Minibinder variants against an XRE-family helix-turn-helix protein

The target is a DNA-binding transcriptional regulator from Bacillota with an XRE-family HTH domain.

Target sequence: MSYDYSLIGKRIRQAREERELTQEVVAEMLDVSNAYISKIERGKTAISLERLSQLCVVLEESPEYILSGTNSSTKDYLRHEIVEMLERCSPEKIKLILQIIKPIVDYGENEK

Starting binder sequence: SNYSPAVRRLLDVIRRLYDAFIDSLGRGEEFSDTEFFASLLEIIAEFDAATPAERAEMDRVLDSPGFAAYQRRAMEEFRRADEAARRRAQ

Folding the sequences together gives this model.
Amino acid sequence: MSYDYSLIGKRIRQAREERELTQEVVAEMLDVSNAYISKIERGKTAISLERLSQLCVVLEESPEYILSGTNSSTKDYLRHEIVEMLERCSPEKIKLILQIIKPIVDYGENEK
Amino acid sequence: SNYSPAVRRLLDVIRRLYDAFIDSLGRGEEFSDTEFFASLLEIIAEFDAATPAERAEMDRVLDSPGFAAYQRRAMEEFRRADEAARRRAQ
Repeated sequence: MSYDYSLIGKRIRQAREERELTQEVVAEMLDVSNAYISKIERGKTAISLERLSQLCVVLEESPEYILSGTNSSTKDYLRHEIVEMLERCSPEKIKLILQIIKPIVDYGENEK
Repeated sequence: SNYSPAVRRLLDVIRRLYDAFIDSLGRGEEFSDTEFFASLLEIIAEFDAATPAERAEMDRVLDSPGFAAYQRRAMEEFRRADEAARRRAQ
């Protein structure tokens, strides 16, 4: 893995501290353990895209800021997390997602 | 509109996604991968939160001629925004 989870964790910690929230309060809001939040902030556990999105809502931050300036590739991180998420999705859910994004995907193909 | 709150939320997410893509095209910028994927997460969250009845309503709306027409109009707006940005770059 080439992701910089230490940098990601540091930014999450800074955002939490700026909102004057404790790890305990954030853990409660996300229905996770305090230990999980502590591990994320110290870079000891990779944060899933689902959890990152939830954290960003609570902390009033953008996922782009939290992920930006991380090491080798924000795109590689996002691709990995999306593949893992889609592997958990039912075929019906995947079909609906593809239907929704099709205009964006098709536009790039047709306008080359 | 006569849609349930769940369908209205889903349609709002879709509208925001398409509007964000239009905005990036209008600025002559690549659409942000992070913004795109955040939208996918919101869409998935709406599907996951939906009751069976709400999911059936979502399916019907997304398969409707009205939604297909909306998507065609969105693609026209993509093209207009892209053209406008290209003219400014010349």

Every structure and outcome described here is predicted by a model, and none is measured in an experiment.

Design 1 takes the starting binder as the template and has valine in place of Tyr18 and glutamine in place of Phe37. Tyr18, on helix 1, hydrogen-bonds to the backbone of target Ile100 and rests against target Pro103 and Ile104. Phe37, on helix 2, touches target Leu78 and Ile82. The design is far less likely to bind, by the model. It cannot be placed reliably on the target, perhaps because two hydrophobic patches are disturbed at once.

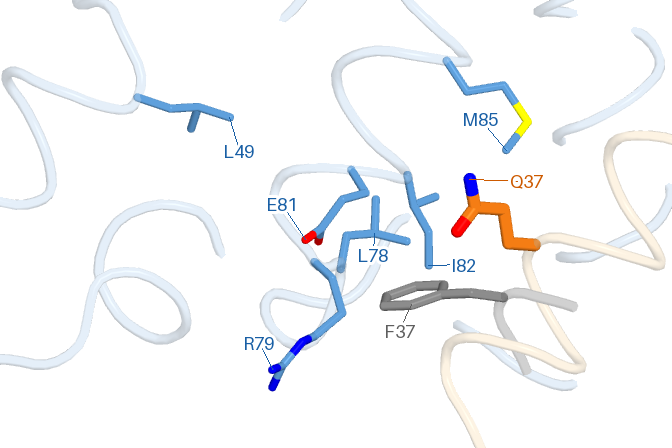
Glutamine in place of Phe37 near target Leu78, Ile82 and Met85, with the old side chain gray, the new one orange and target residues blue. Dashes in these pictures mark polar contacts in a single prediction; the description keeps to bonds found in a majority of the models.

Design 2 has phenylalanine in place of both Ile14, which touches target Ile100, and Arg79, which meets target Tyr107 from helix 4. It is expected to be a weaker binder than the template. Its placement is too uncertain to show new contacts, though either ring might crowd its surroundings.

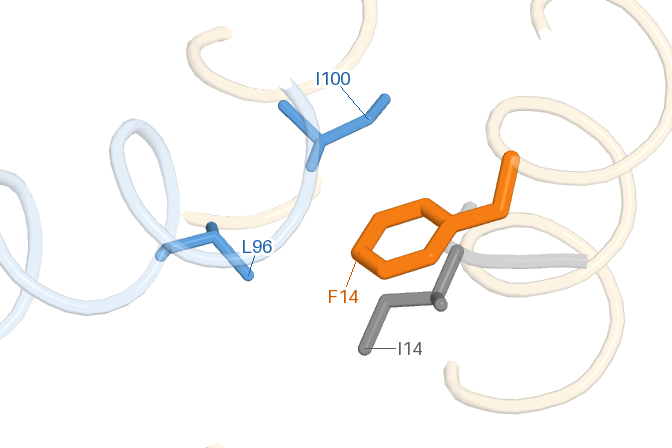
Phenylalanine in place of Ile14, beside target Leu96 and Ile100.

Design 3 puts lysine in place of Ser32, a loop residue hydrogen-bonded to target Glu64, and methionine in place of Thr34, which touches target Pro63 and Glu64. The pair is predicted to be neutral, and the template stays. Lys32 makes no lasting contact, while Met34 extends to target Leu67 and Leu78, so added hydrophobic contact may offset the lost hydrogen bond.

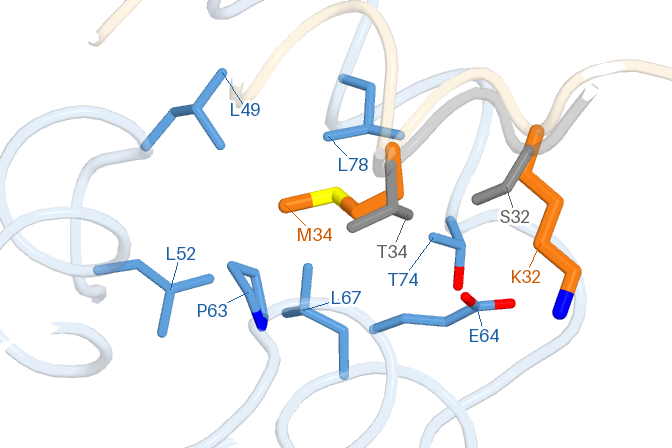
Methionine in place of Thr34 and lysine in place of Ser32, with target Pro63, Glu64, Leu67 and Leu78.

Design 4 has phenylalanine in place of Leu25, asparagine in place of Ser32, histidine in place of Phe36 and valine in place of Asp63. Leu25 touches target Tyr107 and Phe36 touches target Ile101, while Ser32 and Asp63 hydrogen-bond to target Glu64 and Gln99, respectively. The set is predicted to be deleterious. No dependable complex emerges, so polar histidine beside an isoleucine is only one possible cause.

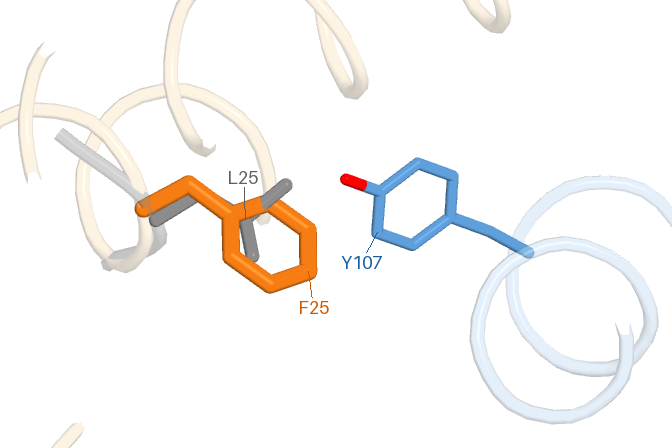
Phenylalanine in place of Leu25 beside target Tyr107, with the variant laid onto the template's pose.

Design 5 has aspartate in place of Leu25, which lies against target Tyr107, and valine in place of Ile44, which meets target Met85 and Ile97 from helix 2. A weaker binder is expected. Asp25 loses the tyrosine, probably because a short, charged side chain covers a ring poorly. Val44 keeps its partners but offers less surface.

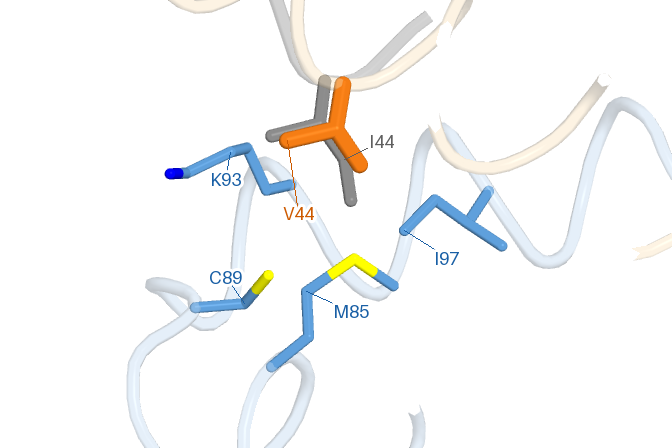
Valine in place of Ile44, among target Met85, Cys89, Lys93 and Ile97.

Design 6 has tyrosine in place of Phe21, which touches target Ile104 and Tyr107 from helix 1, and leucine in place of Thr34, next to target Pro63 and Glu64. By the model it is more likely to bind, and it becomes the template. Both positions keep their partners, and some contacts elsewhere disappear, including the salt bridge from Asp33 to target Lys75. The contacts do not explain the gain, although leucine may suit the nonpolar proline ring better than threonine does.

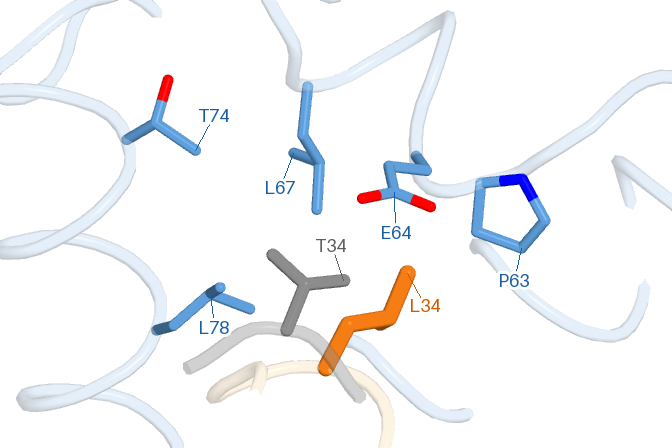
Leucine in place of Thr34, with target Pro63, Glu64, Leu67 and Leu78.

Design 7 has valine in place of Ile14, phenylalanine in place of Asp59, arginine in place of Met75 and arginine in place of Ala89. Ile14 touches target Ile100, Asp59 forms a salt bridge from helix 3 to target Lys95, Met75 meets target Tyr107, and Ala89 has no regular partner. The predicted effect is neutral, so none is kept. Val14 holds its contact, Arg75 switches to target Pro103, and Arg89 stays free. Phe59 lies along target Glu92, Lys95 and Leu96, which may compensate for the salt bridge.

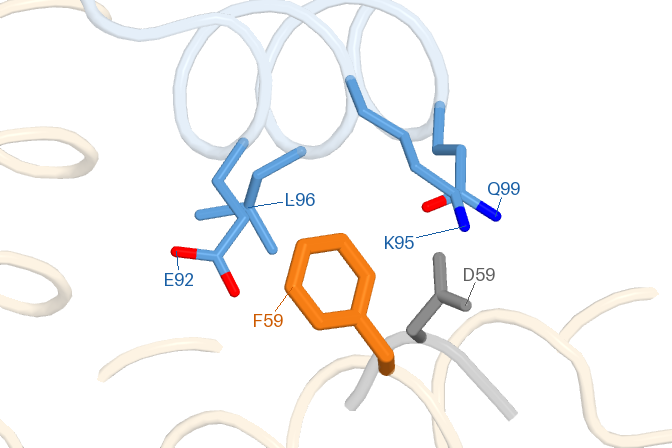
Phenylalanine in place of Asp59, with target Glu92, Lys95 and Leu96.

Design 8 has tyrosine in place of Leu40, valine in place of Ile44, glutamate in place of Asp48 and alanine in place of Arg55. Leu40 touches target Met85, Ile44 sits among target Met85, Cys89 and Ile97, Asp48 pairs with target Lys93, and Arg55 has no persistent contact. The design is expected to be a much weaker binder. Tyr40 spreads over target Ile82, Met85 and Ile97, Val44 trades its partners for target Met1, and Glu48 only grazes the lysine. The bulky tyrosine may push position 44 out of its hydrophobic site.

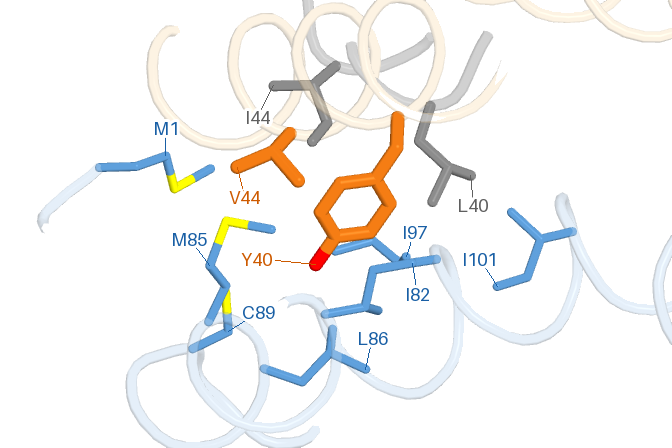
Tyrosine in place of Leu40 and valine in place of Ile44, with target Met1, Ile82, Met85, Cys89 and Ile97.

Design 9 puts lysine in place of Leu10, which brushes target Leu96 and Ile100, and tyrosine in place of Phe37, which contacts target Leu49, Ile82 and Met85. These mutations are predicted to be deleterious. Lys10 finds no partner, and Tyr37 settles against target Leu78 and Ile82. As with glutamine earlier, a polar group at position 37 may suit this hydrophobic patch poorly, though the lysine could also be responsible.

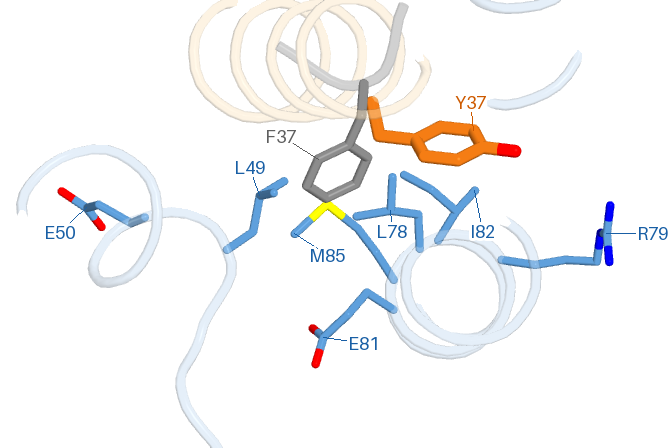
Tyrosine in place of Phe37, with target Leu49, Leu78, Ile82 and Met85.

Design 10 has leucine in place of Asp33, threonine in place of Glu35 and alanine in place of Phe37, all on helix 2. Asp33 touches target Leu78, Glu35 has no regular partner, and Phe37 meets target Leu49, Ile82 and Met85. Expected to be a stronger binder, this design becomes the template. Leu33 covers target Lys75, Leu78 and Ile82, Thr35 stays free, and Ala37 keeps target Ile82. Nearby, Phe36 gains target Ile82 and Leu41 gains target Leu49 and Met85. Leucine probably suits this surface better than aspartate, and the small alanine may let its neighbors approach.

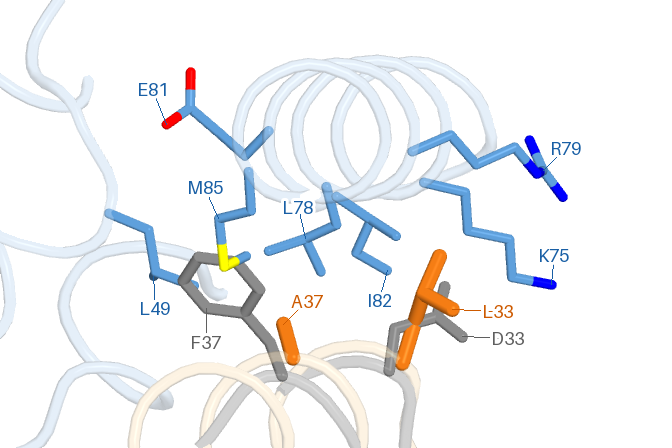
Alanine in place of Phe37 and leucine in place of Asp33, with target Leu49, Lys75, Leu78, Ile82 and Met85.

Design 11 has glycine in place of Ala6, phenylalanine in place of Ala50 and alanine in place of Gly66. None of the old residues consistently touches the target. By the model, the design is about as likely to bind as the template, which is retained. The new residues also stay off the interface, which probably explains the result.

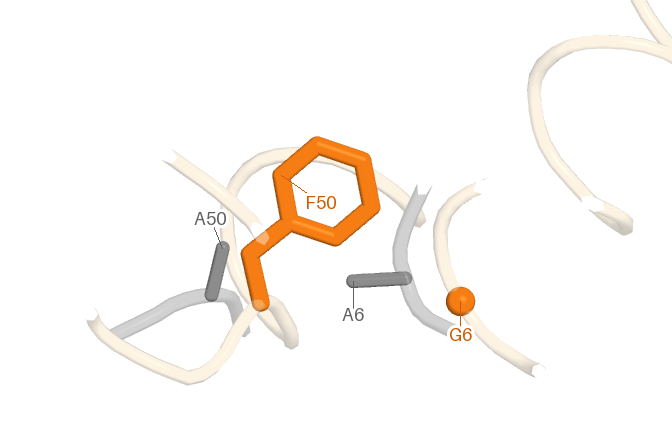
Glycine in place of Ala6 and phenylalanine in place of Ala50, with no target residue near enough to draw.

Design 12 has phenylalanine in place of Leu25, isoleucine in place of Leu41, arginine in place of Ile43 and glutamine in place of Met75. Leu25 touches target Tyr107; Leu41 meets target Leu49, Glu50 and Met85; Ile43 contacts target Ile100; and Met75 rests on target Pro103 and Tyr107. The combination is predicted to be strongly deleterious. Phe25 keeps its partner, Ile41 shifts to target Met85 and Leu86, and Arg43 disengages. Gln75 hydrogen-bonds to the backbone of target Pro103 but leaves the tyrosine. Hydrophobic contact lost at several sites is the likely cause.

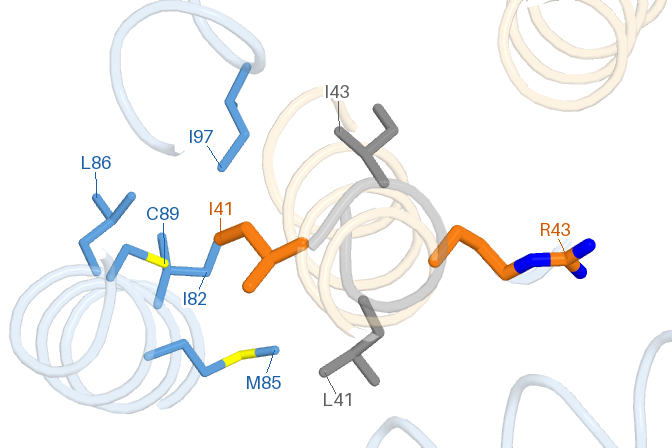
Isoleucine in place of Leu41 and arginine in place of Ile43 near target Met85, Leu86 and Ile97, with the template laid onto the new pose.

Design 13 has phenylalanine in place of both Leu62 and Gln71, leucine in place of Met75 and alanine in place of Arg86. Leu62 touches target Leu96 and Ile100, and Gln71 hydrogen-bonds to the backbone of target Gln99. Met75 meets target Pro103 and Tyr107, and Arg86 pairs with target Glu111. The set is predicted to be neutral and is not carried forward. Phe62 keeps only target Leu96, Leu75 keeps only target Tyr107, and the salt bridge is gone. Phe71 lies against target Pro103 and Tyr107, perhaps balancing those losses.

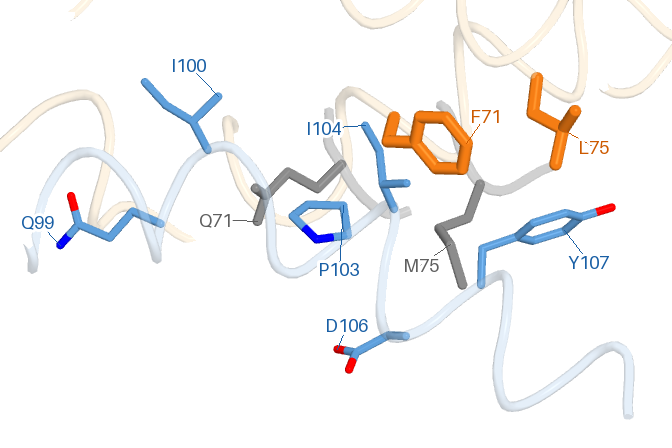
Phenylalanine in place of Gln71 and leucine in place of Met75, with target Gln99, Pro103 and Tyr107.

Design 14 has tryptophan in place of Leu33, glutamate in place of Asp48, valine in place of Met58 and methionine in place of Asp82. Leu33 covers target Lys75, Leu78 and Ile82, Asp48 pairs with target Lys93, and Met58 grazes target Leu96. Asp82 hydrogen-bonds to target Tyr107 but sits near the like charge of target Glu111. The design is less likely to bind, by the model. Trp33 adds target Arg79, Glu48 and Val58 keep their contacts, and Met82 scarcely reaches the tyrosine. A crowded tryptophan or an uncompensated loss of the hydrogen bond could contribute.

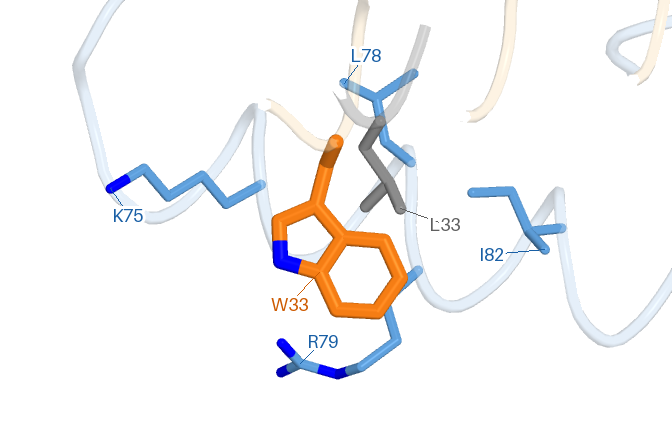
Tryptophan in place of Leu33, with target Lys75, Leu78, Arg79 and Ile82.

Design 15 has phenylalanine in place of both Ile43 and Gln71, and aspartate in place of Phe47. Ile43 touches target Ile100, Gln71 meets target Gln99 and Pro103, and Phe47 lies along target Glu92 and Lys93. A much weaker binder is expected. The binder shifts on the target: Phe43 loses contact, Asp47 only brushes the lysine, and Phe71 meets target Pro103, Ile104 and Tyr107. Since design 13 tolerates Phe71, the mutations on helix 2 are the likelier cause.

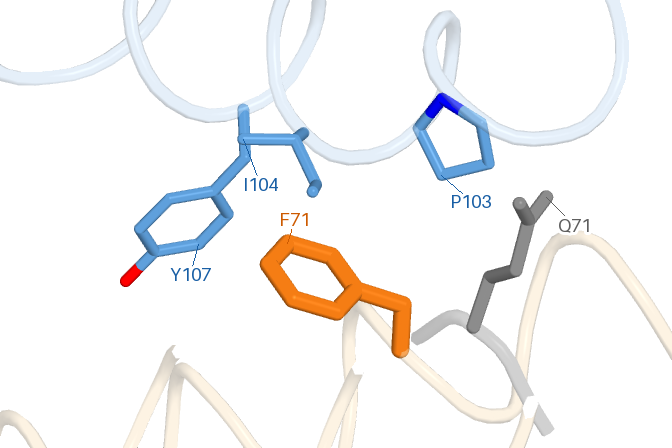
Phenylalanine in place of Gln71 near target Pro103, Ile104 and Tyr107, with the template laid onto the new pose.

Design 16 has leucine in place of Ala38, serine in place of Asp63, glutamine in place of Phe67 and lysine in place of Asp82. Ala38 and Phe67 have no regular partners, Asp63 brushes target Lys95 and Gln99, and Asp82 hydrogen-bonds to target Tyr107 near target Glu111. By the model it is far more likely to bind, and it becomes the template. Leu38 reaches target Leu49 and Pro63, Ser63 hydrogen-bonds to target Gln99, Gln67 stays free, and Lys82 lightly touches target Tyr107 and Glu111. Added hydrophobic contact, the serine's hydrogen bond and relief of charge repulsion may all help, but none is tested alone.

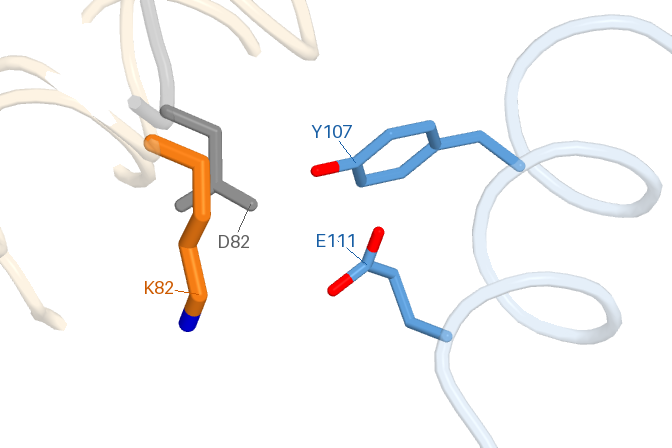
Lysine in place of Asp82, with target Tyr107 and Glu111.

Design 16, which also carries the mutations of designs 6 and 10, ranks best overall and is expected to be a much stronger binder than the start.

Final binder sequence: SNYSPAVRRLLDVIRRLYDAYIDSLGRGEEFSLLTFALSLLEIIAEFDAATPAERAEMDRVLSSPGQAAYQRRAMEEFRRAKEAARRRAQ

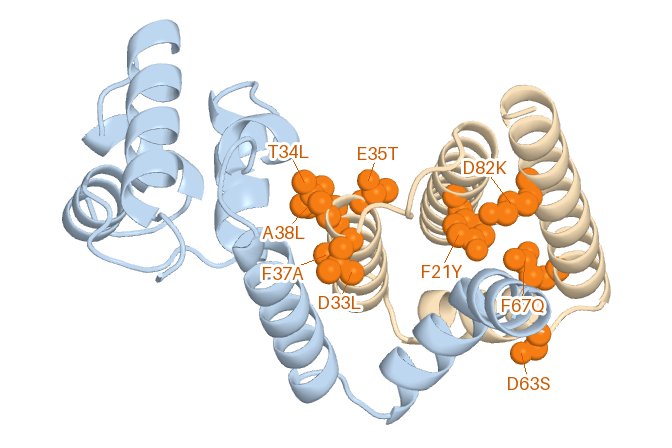
The final complex, with the target pale blue, the binder pale orange and side chains that differ from the start as orange spheres.

The predictions favor a binder that covers the target's hydrophobic helical surfaces with closely fitting nonpolar side chains. On helix 2, that means leucines at 33, 34, 38 and 41 around a small Ala37, facing target Leu49, Pro63, Leu78, Ile82 and Met85. The binder's Phe36, Leu40, Ile43, Ile44 and Phe47 extend this surface toward target Leu96, Ile97, Ile100 and Ile101. Along the target's last helix, from Ile100 to Tyr107, the binder supplies aliphatic side chains at 14, 17, 25 and 75 and aromatic rings at 18, 21 and 78.

Around the edges, the favored design pairs its acidic residues at 30, 48 and 59 with target Lys75, Lys93 and Lys95, offers target Gln99 hydrogen bonds from 63 and 71, and places basic residues at 82 and 86 near target Glu111. The predictions disfavor designs with polar or charged side chains at binder positions 25, 36, 37, 43 or 47, valine at 18 or 44, or bulky rings at 14, 25, 33, 40 or 43. Because every design combines mutations, each of these single-position preferences remains an inference.